# A nanobody against the glycine cleavage system H protein

Our target is the glycine cleavage system H protein from Paenibacillaceae, or possibly one domain of it. Proteins of this family carry a lipoyl group that shuttles intermediates during glycine breakdown.

Here is the target sequence: MNQGEEIRYSEEHTWVRQEGKRVRLGMTDFAQNELGDIVFVELPETGDALKAGEPFGSVESIKSVTELYSPVSGKVVETNRALLELPGQVNLTPYASWMVVVELADPSELDKLWSKAKYEETFGTEEQ

And here is our starting binder, a 112-residue nanobody: EVQLVESGGGLVQAGGSLRLSCVASGINLDEYLLAWYRQPPGNERDWVATIAGDQTAYADSVKGRFTVSRDNAKNTLYLQMNSLEPEDTATYYCWDQEANIWGQGTLVTVSS

Numbering is sequential along each chain, not by an antibody scheme. The site combines a helical surface of the target, including Ala82, Glu85, Gln89 and Ala96, with the loop residues Leu86 and Trp98 and the strand residues Arg24 and Glu78. At the outset, the binder's CDR2 loop lies against Leu86 and Gln89, while CDR3 gathers around Trp98.

Every structure and outcome here is computed, from comparisons of predicted complexes, and none is measured. A script picks the replacements, and we compare each variant with the current lead, meaning the best design so far.

## 1. Binder positions 33 and 52

We begin with histidine in place of Leu33 in CDR1 and aspartate in place of Ala52 in CDR2. What this pair produces, in the prediction, is much weaker binding. Leu33 rests on the target's Ala82, and Ala52 on its Gln89, but the variant has no reliable pose. Both replacements add polarity at packed positions, and we cannot tell which does the harm.

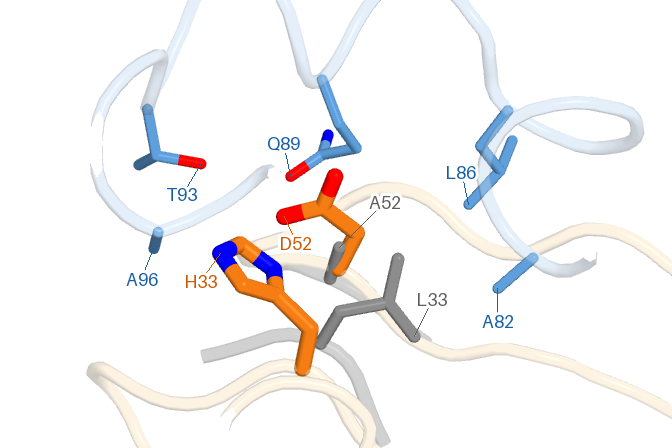
Histidine 33 and aspartate 52 are overlaid on the earlier pose near target Ala82 and Gln89, with old side chains gray, new ones orange and target residues blue. Dashes in these pictures mark polar contacts in a single prediction; the text goes by what most predictions agree on, which may be fewer bonds.

## 2. Binder position 97

Next comes serine in place of Gln97, in CDR3. My guess from the model is that it weakens binding. The glutamine hydrogen-bonds to the target's Asn80 and Ala96 backbone, and both packs against Trp98 and bonds to it through its own backbone. With serine the placement becomes uncertain, perhaps because so short a side chain cannot fill that space.

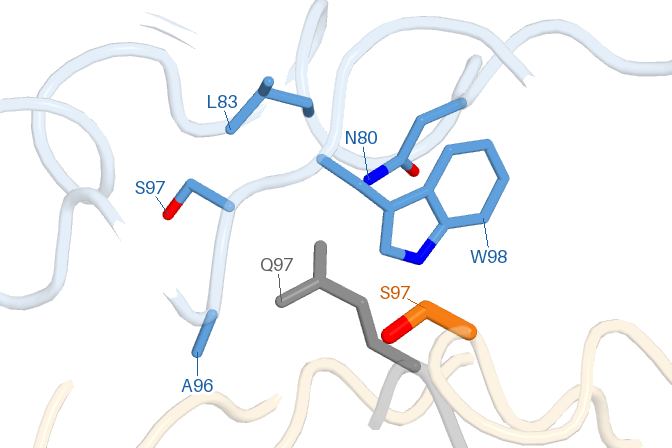
Serine replaces Gln97 near target Asn80, Ala96 and Trp98.

## 3. Binder position 50

Now take serine in place of Thr50, in CDR2. On this prediction, it would make binding essentially no different. Threonine packs against the target's Leu86, whereas serine, a methyl group smaller, only grazes Leu86 and Ala82. The binder's Leu33 picks up packing on Leu86, which may compensate. We keep the starting design.

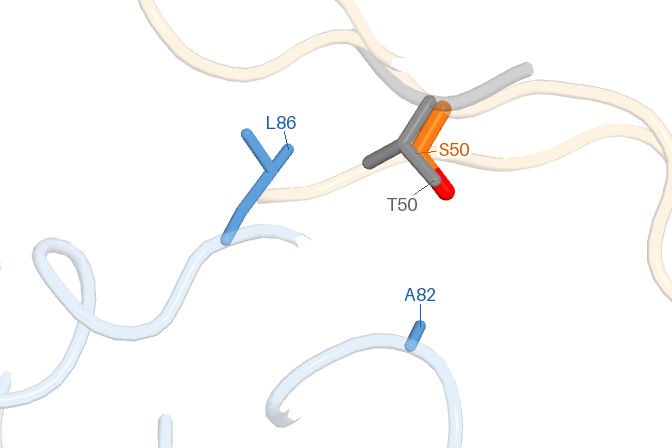
Serine replaces Thr50 beside target Ala82 and Leu86.

## 4. Binder position 55

Here we have glutamate in place of Gln55. Introduced into CDR2, it gives a predicted affinity that is severely compromised. The glutamine hydrogen-bonds to the target's Gln89, and without it no dependable pose emerges. Glutamate has nearly the same shape, so I suspect the added charge or the loss of the amide's hydrogen-bond donor.

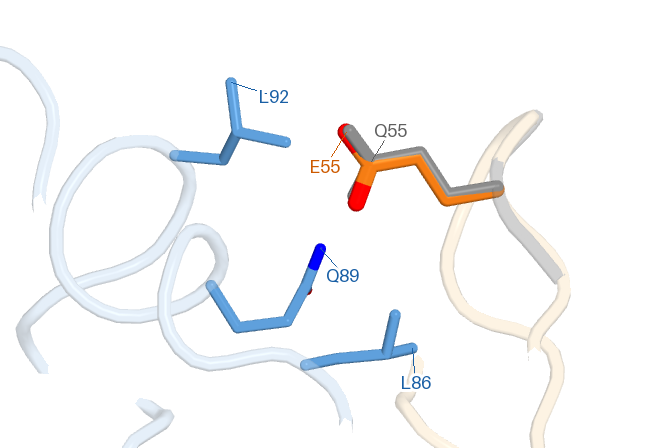
Glutamate in place of Gln55 is overlaid on the earlier pose near target Leu86, Gln89 and Leu92.

## 5. Binder position 99

What leucine in place of Ala99 produces is weaker predicted binding. This CDR3 alanine only brushes the target's Arg24, and the leucine variant cannot be placed with confidence. The extra bulk may disturb the loop, but such a light contact explains little.

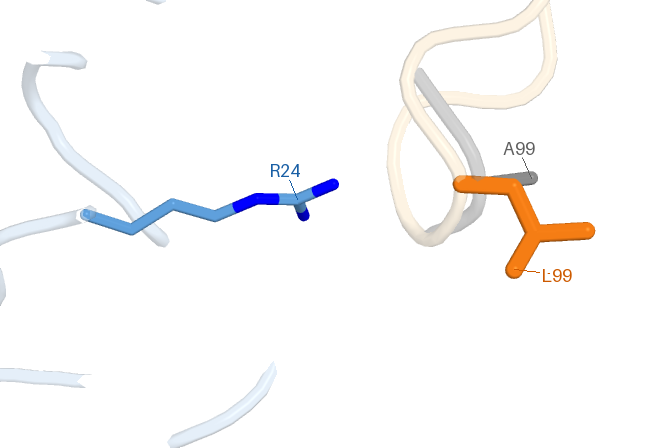
Leucine in place of Ala99 is overlaid on the earlier pose beside target Arg24.

## 6. Binder position 97

Consider isoleucine in place of Gln97. Going by the model, my guess is that it strengthens binding. The glutamine's hydrogen bonds give way to simple packing on the target's Ala96, and the whole pose shifts. In the binder's framework, Tyr37 now packs against and hydrogen-bonds to the target's Glu78, and Asp46 forms a salt bridge with its Arg81.

In exchange, the binder's Trp47 leaves Glu85, its Thr50 leaves Leu86, and its Glu98 loses a backbone bond to Arg24. A branched, nonpolar side chain suits an alanine surface, though the benefit may come from the rearrangement as a whole. This variant becomes the current lead.

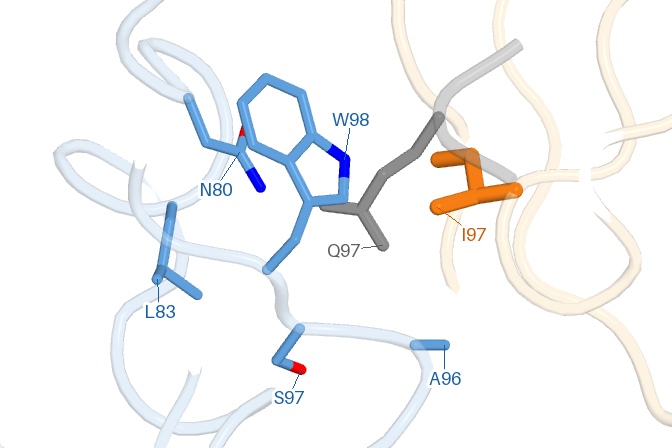
Isoleucine replaces Gln97 near target Asn80, Ala96 and Trp98.

## 7. Binder position 33

We turn to serine in place of Leu33. On this prediction, it would make binding stronger. In the shifted pose, leucine packs on the target's Gln89, while serine just skims Gln89, Thr93 and Ala96. Elsewhere, the binder's Gln55 gains a hydrogen bond to Gln89, the backbone of its Ile97 bonds to Arg17, and its Glu98 packs on Tyr95. Removing bulk seems to let the other loops settle. We carry Ser33 forward alongside Ile97.

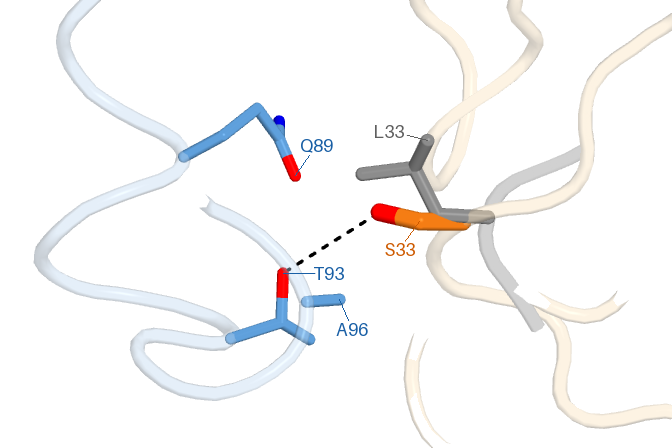
Serine replaces Leu33 near target Gln89, Thr93 and Ala96.

## 8. Binder position 97

Introduced into the current lead, asparagine in place of Ile97 gives a computed affinity that is greatly reduced. It still packs on the target's Ala96, but the backbone bond to Arg17 disappears. The binder's Gln55 also loses Gln89, and its Glu98 loses Tyr95. Touching Ala96 is apparently not enough; isoleucine's shape and nonpolar character may help position its neighbours.

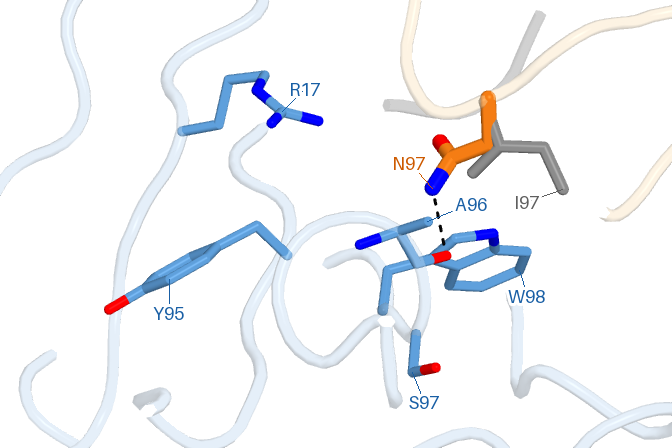
Asparagine replaces Ile97 near target Arg17, Tyr95, Ala96 and Trp98.

## 9. Binder position 100

What tyrosine in place of Asn100 produces, as modelled, is far weaker binding. This CDR3 asparagine packs against the target's Arg17, and the tyrosine variant has no trustworthy pose. Aromatic rings often pair well with arginine, but here there may be too little room for one.

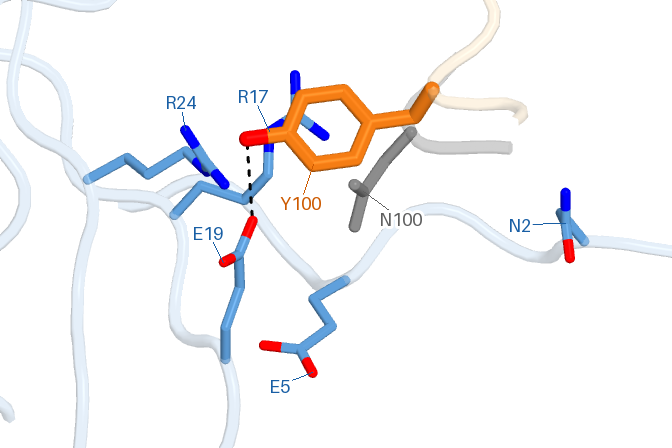
Tyrosine replaces Asn100 near target Arg17, Glu19 and Arg24.

## 10. Binder position 98

Next is histidine in place of Glu98, also in CDR3. My guess from the prediction is that it weakens binding sharply. Glutamate lies against the target's Tyr95 and Ala96, and with histidine the docking is unresolved. A rigid ring may be unable to follow that surface as the flexible glutamate does.

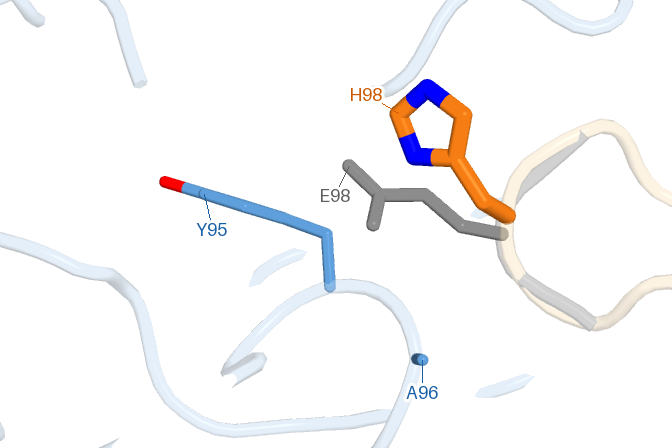
Histidine in place of Glu98 is overlaid on the earlier pose beside target Tyr95 and Ala96.

## 11. Binder positions 32 and 53

This variant has glycine in place of Tyr32, in CDR1, and asparagine in place of Gly53, in CDR2. On this prediction, the pair would make binding stronger. Neither old residue touches the target consistently, and nor does the new glycine. Asn53, however, hydrogen-bonds to the target's Gln89 and packs on Gln89 and Leu92, while a salt bridge from the binder's Glu44 to the target's Arg22 is lost.

Pairing one amide with another makes chemical sense, but Gly32 could also matter by changing its loop, so we cannot divide the credit. Both replacements join the current lead.

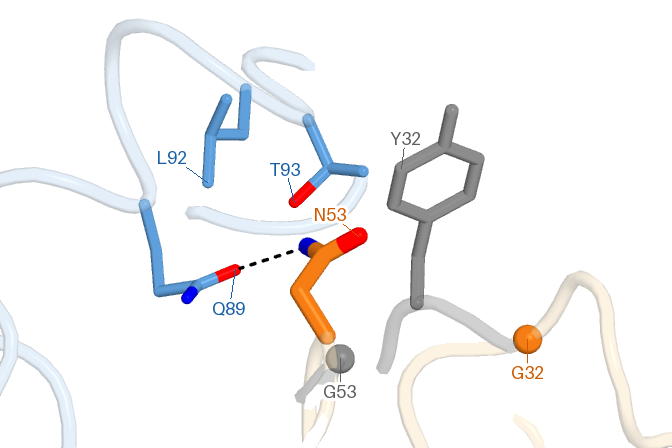
Asparagine in place of Gly53 and glycine in place of Tyr32 are shown with target Gln89, Leu92 and Thr93.

## 12. Binder position 98

Now we try leucine in place of Glu98. Introduced into the binder, it gives an expected affinity that is badly compromised. You might think a nonpolar residue would inherit glutamate's packing on the target's Tyr95 and Ala96, yet no convincing pose results. As with histidine, both the charge and the unbranched shape are gone, and either could matter.

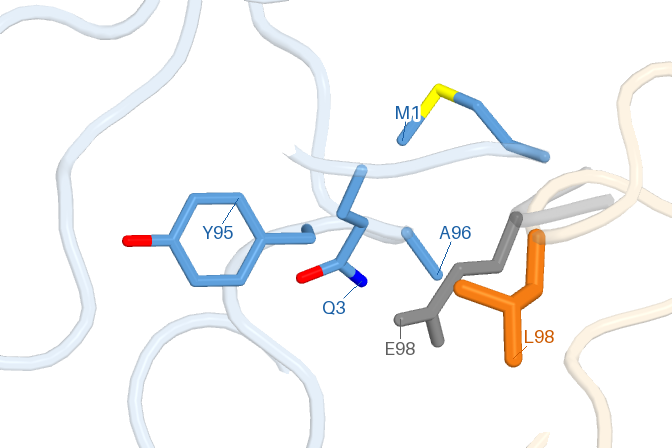
Leucine in place of Glu98 is overlaid on the earlier pose near target Tyr95 and Ala96.

## 13. Binder position 97

What tyrosine in place of Ile97 produces is much weaker predicted binding. The ring packs on the target's Trp98 instead of Ala96, and the binder's Asn100 gains a hydrogen bond to Glu19. But the binder loses packing from Tyr37 to Glu78, from Ala57 to Ala82, and from Glu98 to Tyr95. I infer that accommodating the ring unseats other parts of the interface.

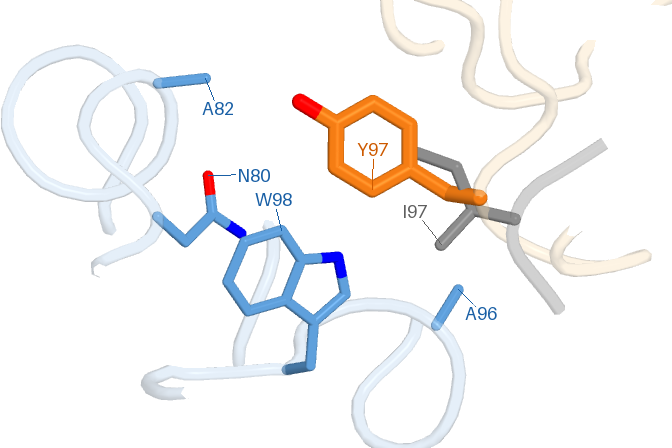
Tyrosine replaces Ile97 near target Asn80, Ala82, Ala96 and Trp98.

## 14. Binder positions 56 and 97

Here we combine aspartate in place of Thr56, in CDR2, with phenylalanine in place of Ile97. My guess, on the model's evidence, is that they weaken binding greatly. Thr56 hardly reaches the target's Leu86, while Ile97 sits on Ala96, and the variant finds no reliable position. The ring recalls the tyrosine we just saw, but a new charge near Leu86 could contribute too.

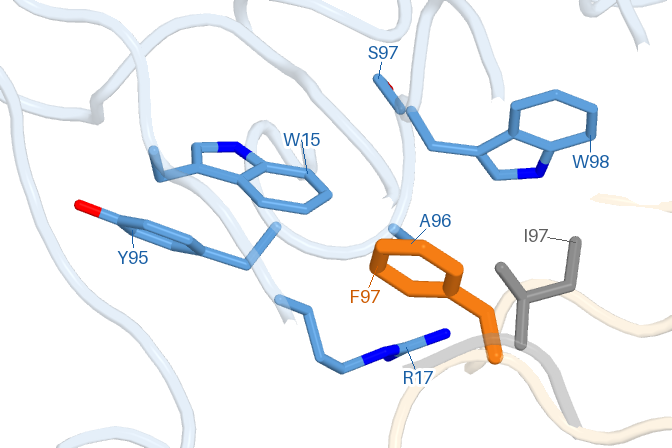
Phenylalanine in place of Ile97 is overlaid on the earlier pose near target Arg17, Ala96 and Trp98.

## 15. Binder positions 52 and 98

Take histidine in place of Ala52 together with valine in place of Glu98. On this prediction, they would make binding far weaker. Ala52 packs on the target's Gln89 and bonds to it through the backbone, while Glu98 covers Tyr95 and Ala96. The variant's pose is too uncertain to interpret. Histidine may crowd Gln89 and valine may fall short of Tyr95, but neither is isolated here.

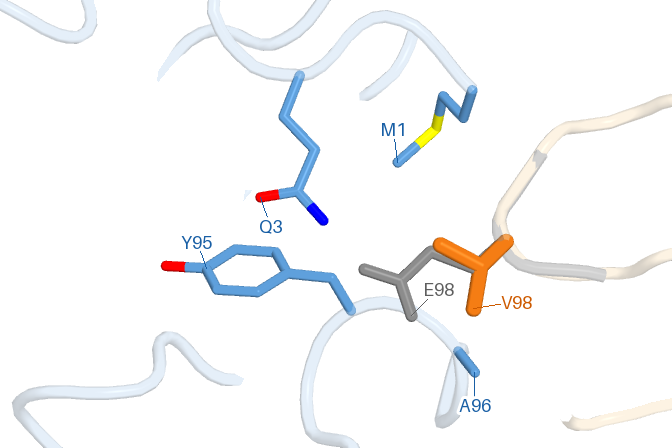
Valine in place of Glu98 is overlaid on the earlier pose near target Tyr95 and Ala96.

## 16. Binder positions 57 and 100

Introduced together, valine in place of Ala57 and leucine in place of Asn100 give a modelled affinity that is much reduced. Ala57, in CDR2, nestles among the target's Ala82, Glu85 and Leu86, and Asn100 lies against Arg17. No credible pose remains. Valine could overfill a snug space, or leucine could sit poorly beside the charged arginine, and we cannot say which.

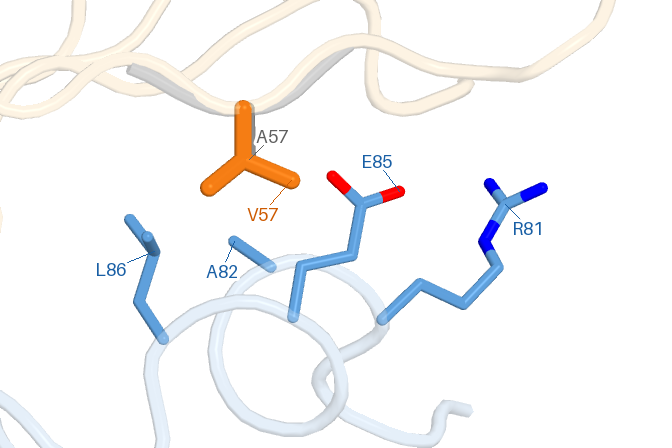
Valine in place of Ala57 is overlaid on the earlier pose near target Ala82, Glu85 and Leu86.

## 17. Binder position 33

What arginine in place of Ser33 produces, by the computation, is far weaker binding. Serine makes only glancing contact with the target's Thr93 and Ala96, and the arginine variant cannot be docked reliably. Taken with the gain on going from leucine to serine, this suggests that the position has little room to spare.

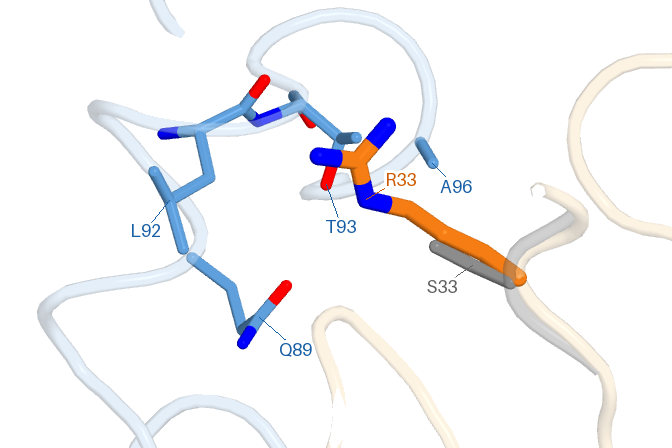
Arginine in place of Ser33 is overlaid on the earlier pose near target Gln89, Thr93 and Ala96.

## 18. Binder position 98

We return to CDR3 with threonine in place of Glu98. My guess from the model is that it weakens binding considerably. Where glutamate packs on the target's Tyr95 and Ala96, threonine loses Tyr95 and scarcely meets Ala96. Histidine, leucine, valine and threonine all lack glutamate's slender reach, which may be the common thread, though they all lack its charge as well.

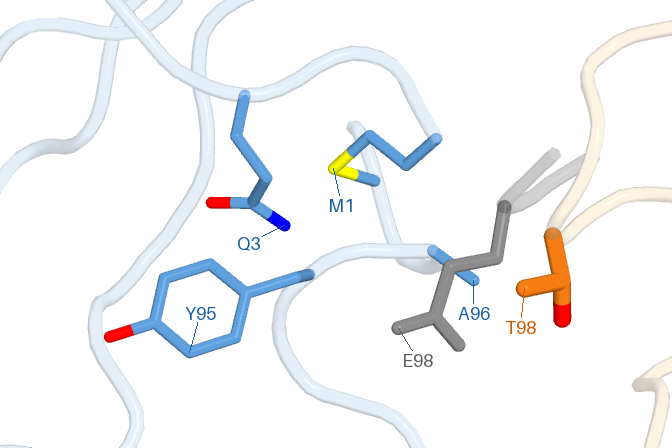
Threonine replaces Glu98 near target Tyr95 and Ala96.

## 19. Binder position 52

Consider proline in place of Ala52. On this prediction, it would make binding much weaker. The alanine's packing and backbone hydrogen bond to the target's Gln89 give way to an uncertain pose. Proline constrains the backbone and removes its amide hydrogen, either of which could upset this contact. Like aspartate and histidine, tried here only in pairs, it is also larger than alanine.

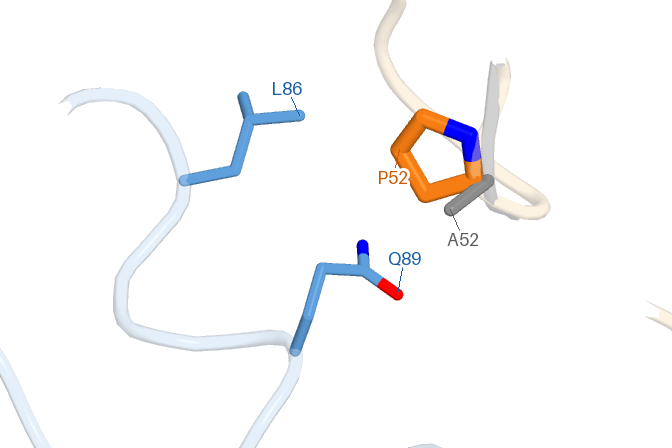
Proline in place of Ala52 is overlaid on the earlier pose near target Leu86 and Gln89.

## The best design and what the target wants

The best design overall is variant 11, which carries Gly32, Ser33, Asn53 and Ile97. It is predicted to bind far better than the starting nanobody, and its interface is modelled with confidence.

Here is its sequence: EVQLVESGGGLVQAGGSLRLSCVASGINLDEGSLAWYRQPPGNERDWVATIANDQTAYADSVKGRFTVSRDNAKNTLYLQMNSLEPEDTATYYCWDIEANIWGQGTLVTVSS

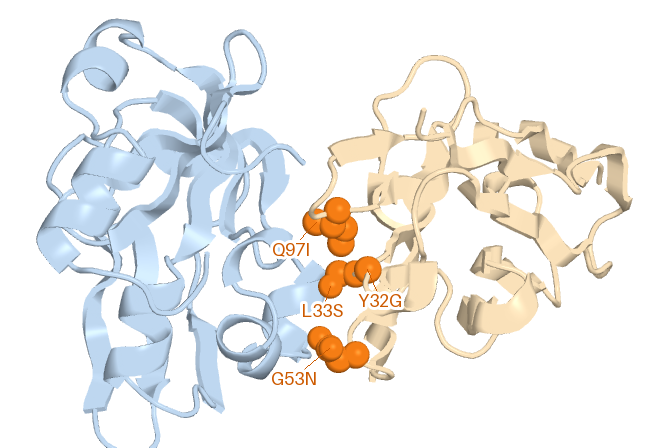
The whole final complex shows the target in pale blue and the binder in pale orange, with side chains that differ from the start as orange spheres.

So what do the predictions favor? Around the target's Gln89, they favor neutral amides and small residues. The binder's Asn53 and Gln55 hydrogen-bond to it and pack on Leu92 and Leu86 respectively, while Ala52 adds a backbone bond. Ala57 fits against the target's Ala82, Glu85 and Leu86. The binder's position 33 does best with a small serine, and its position 50 accepts serine or threonine, at least in the starting pose.

In CDR3, they favor the compact, nonpolar Ile97 on the target's Ala96, the long Glu98 across Tyr95 and Ala96, and the modest Asn100 beside Arg17. The binder's Trp95, never varied, packs on the target's Arg24 and Trp98.

The framework takes part too, although its residues go untested. Tyr37 bonds to the target's Glu78, Trp47 packs on Arg81 and Ala82, and Asp46 and Lys63 form salt bridges with Arg81 and Glu85 respectively. The binder's Asp60 lies close to Glu85, a possible repulsion.

The predictions argue against changing the binder's Glu98, and against aromatic rings at 97 or 100, short polar residues at 97, bulk at 33 or 99, glutamate at 55 and proline at 52. Above all, they favor side chains that let the rest of the interface stay seated, even when those side chains make fewer contacts themselves.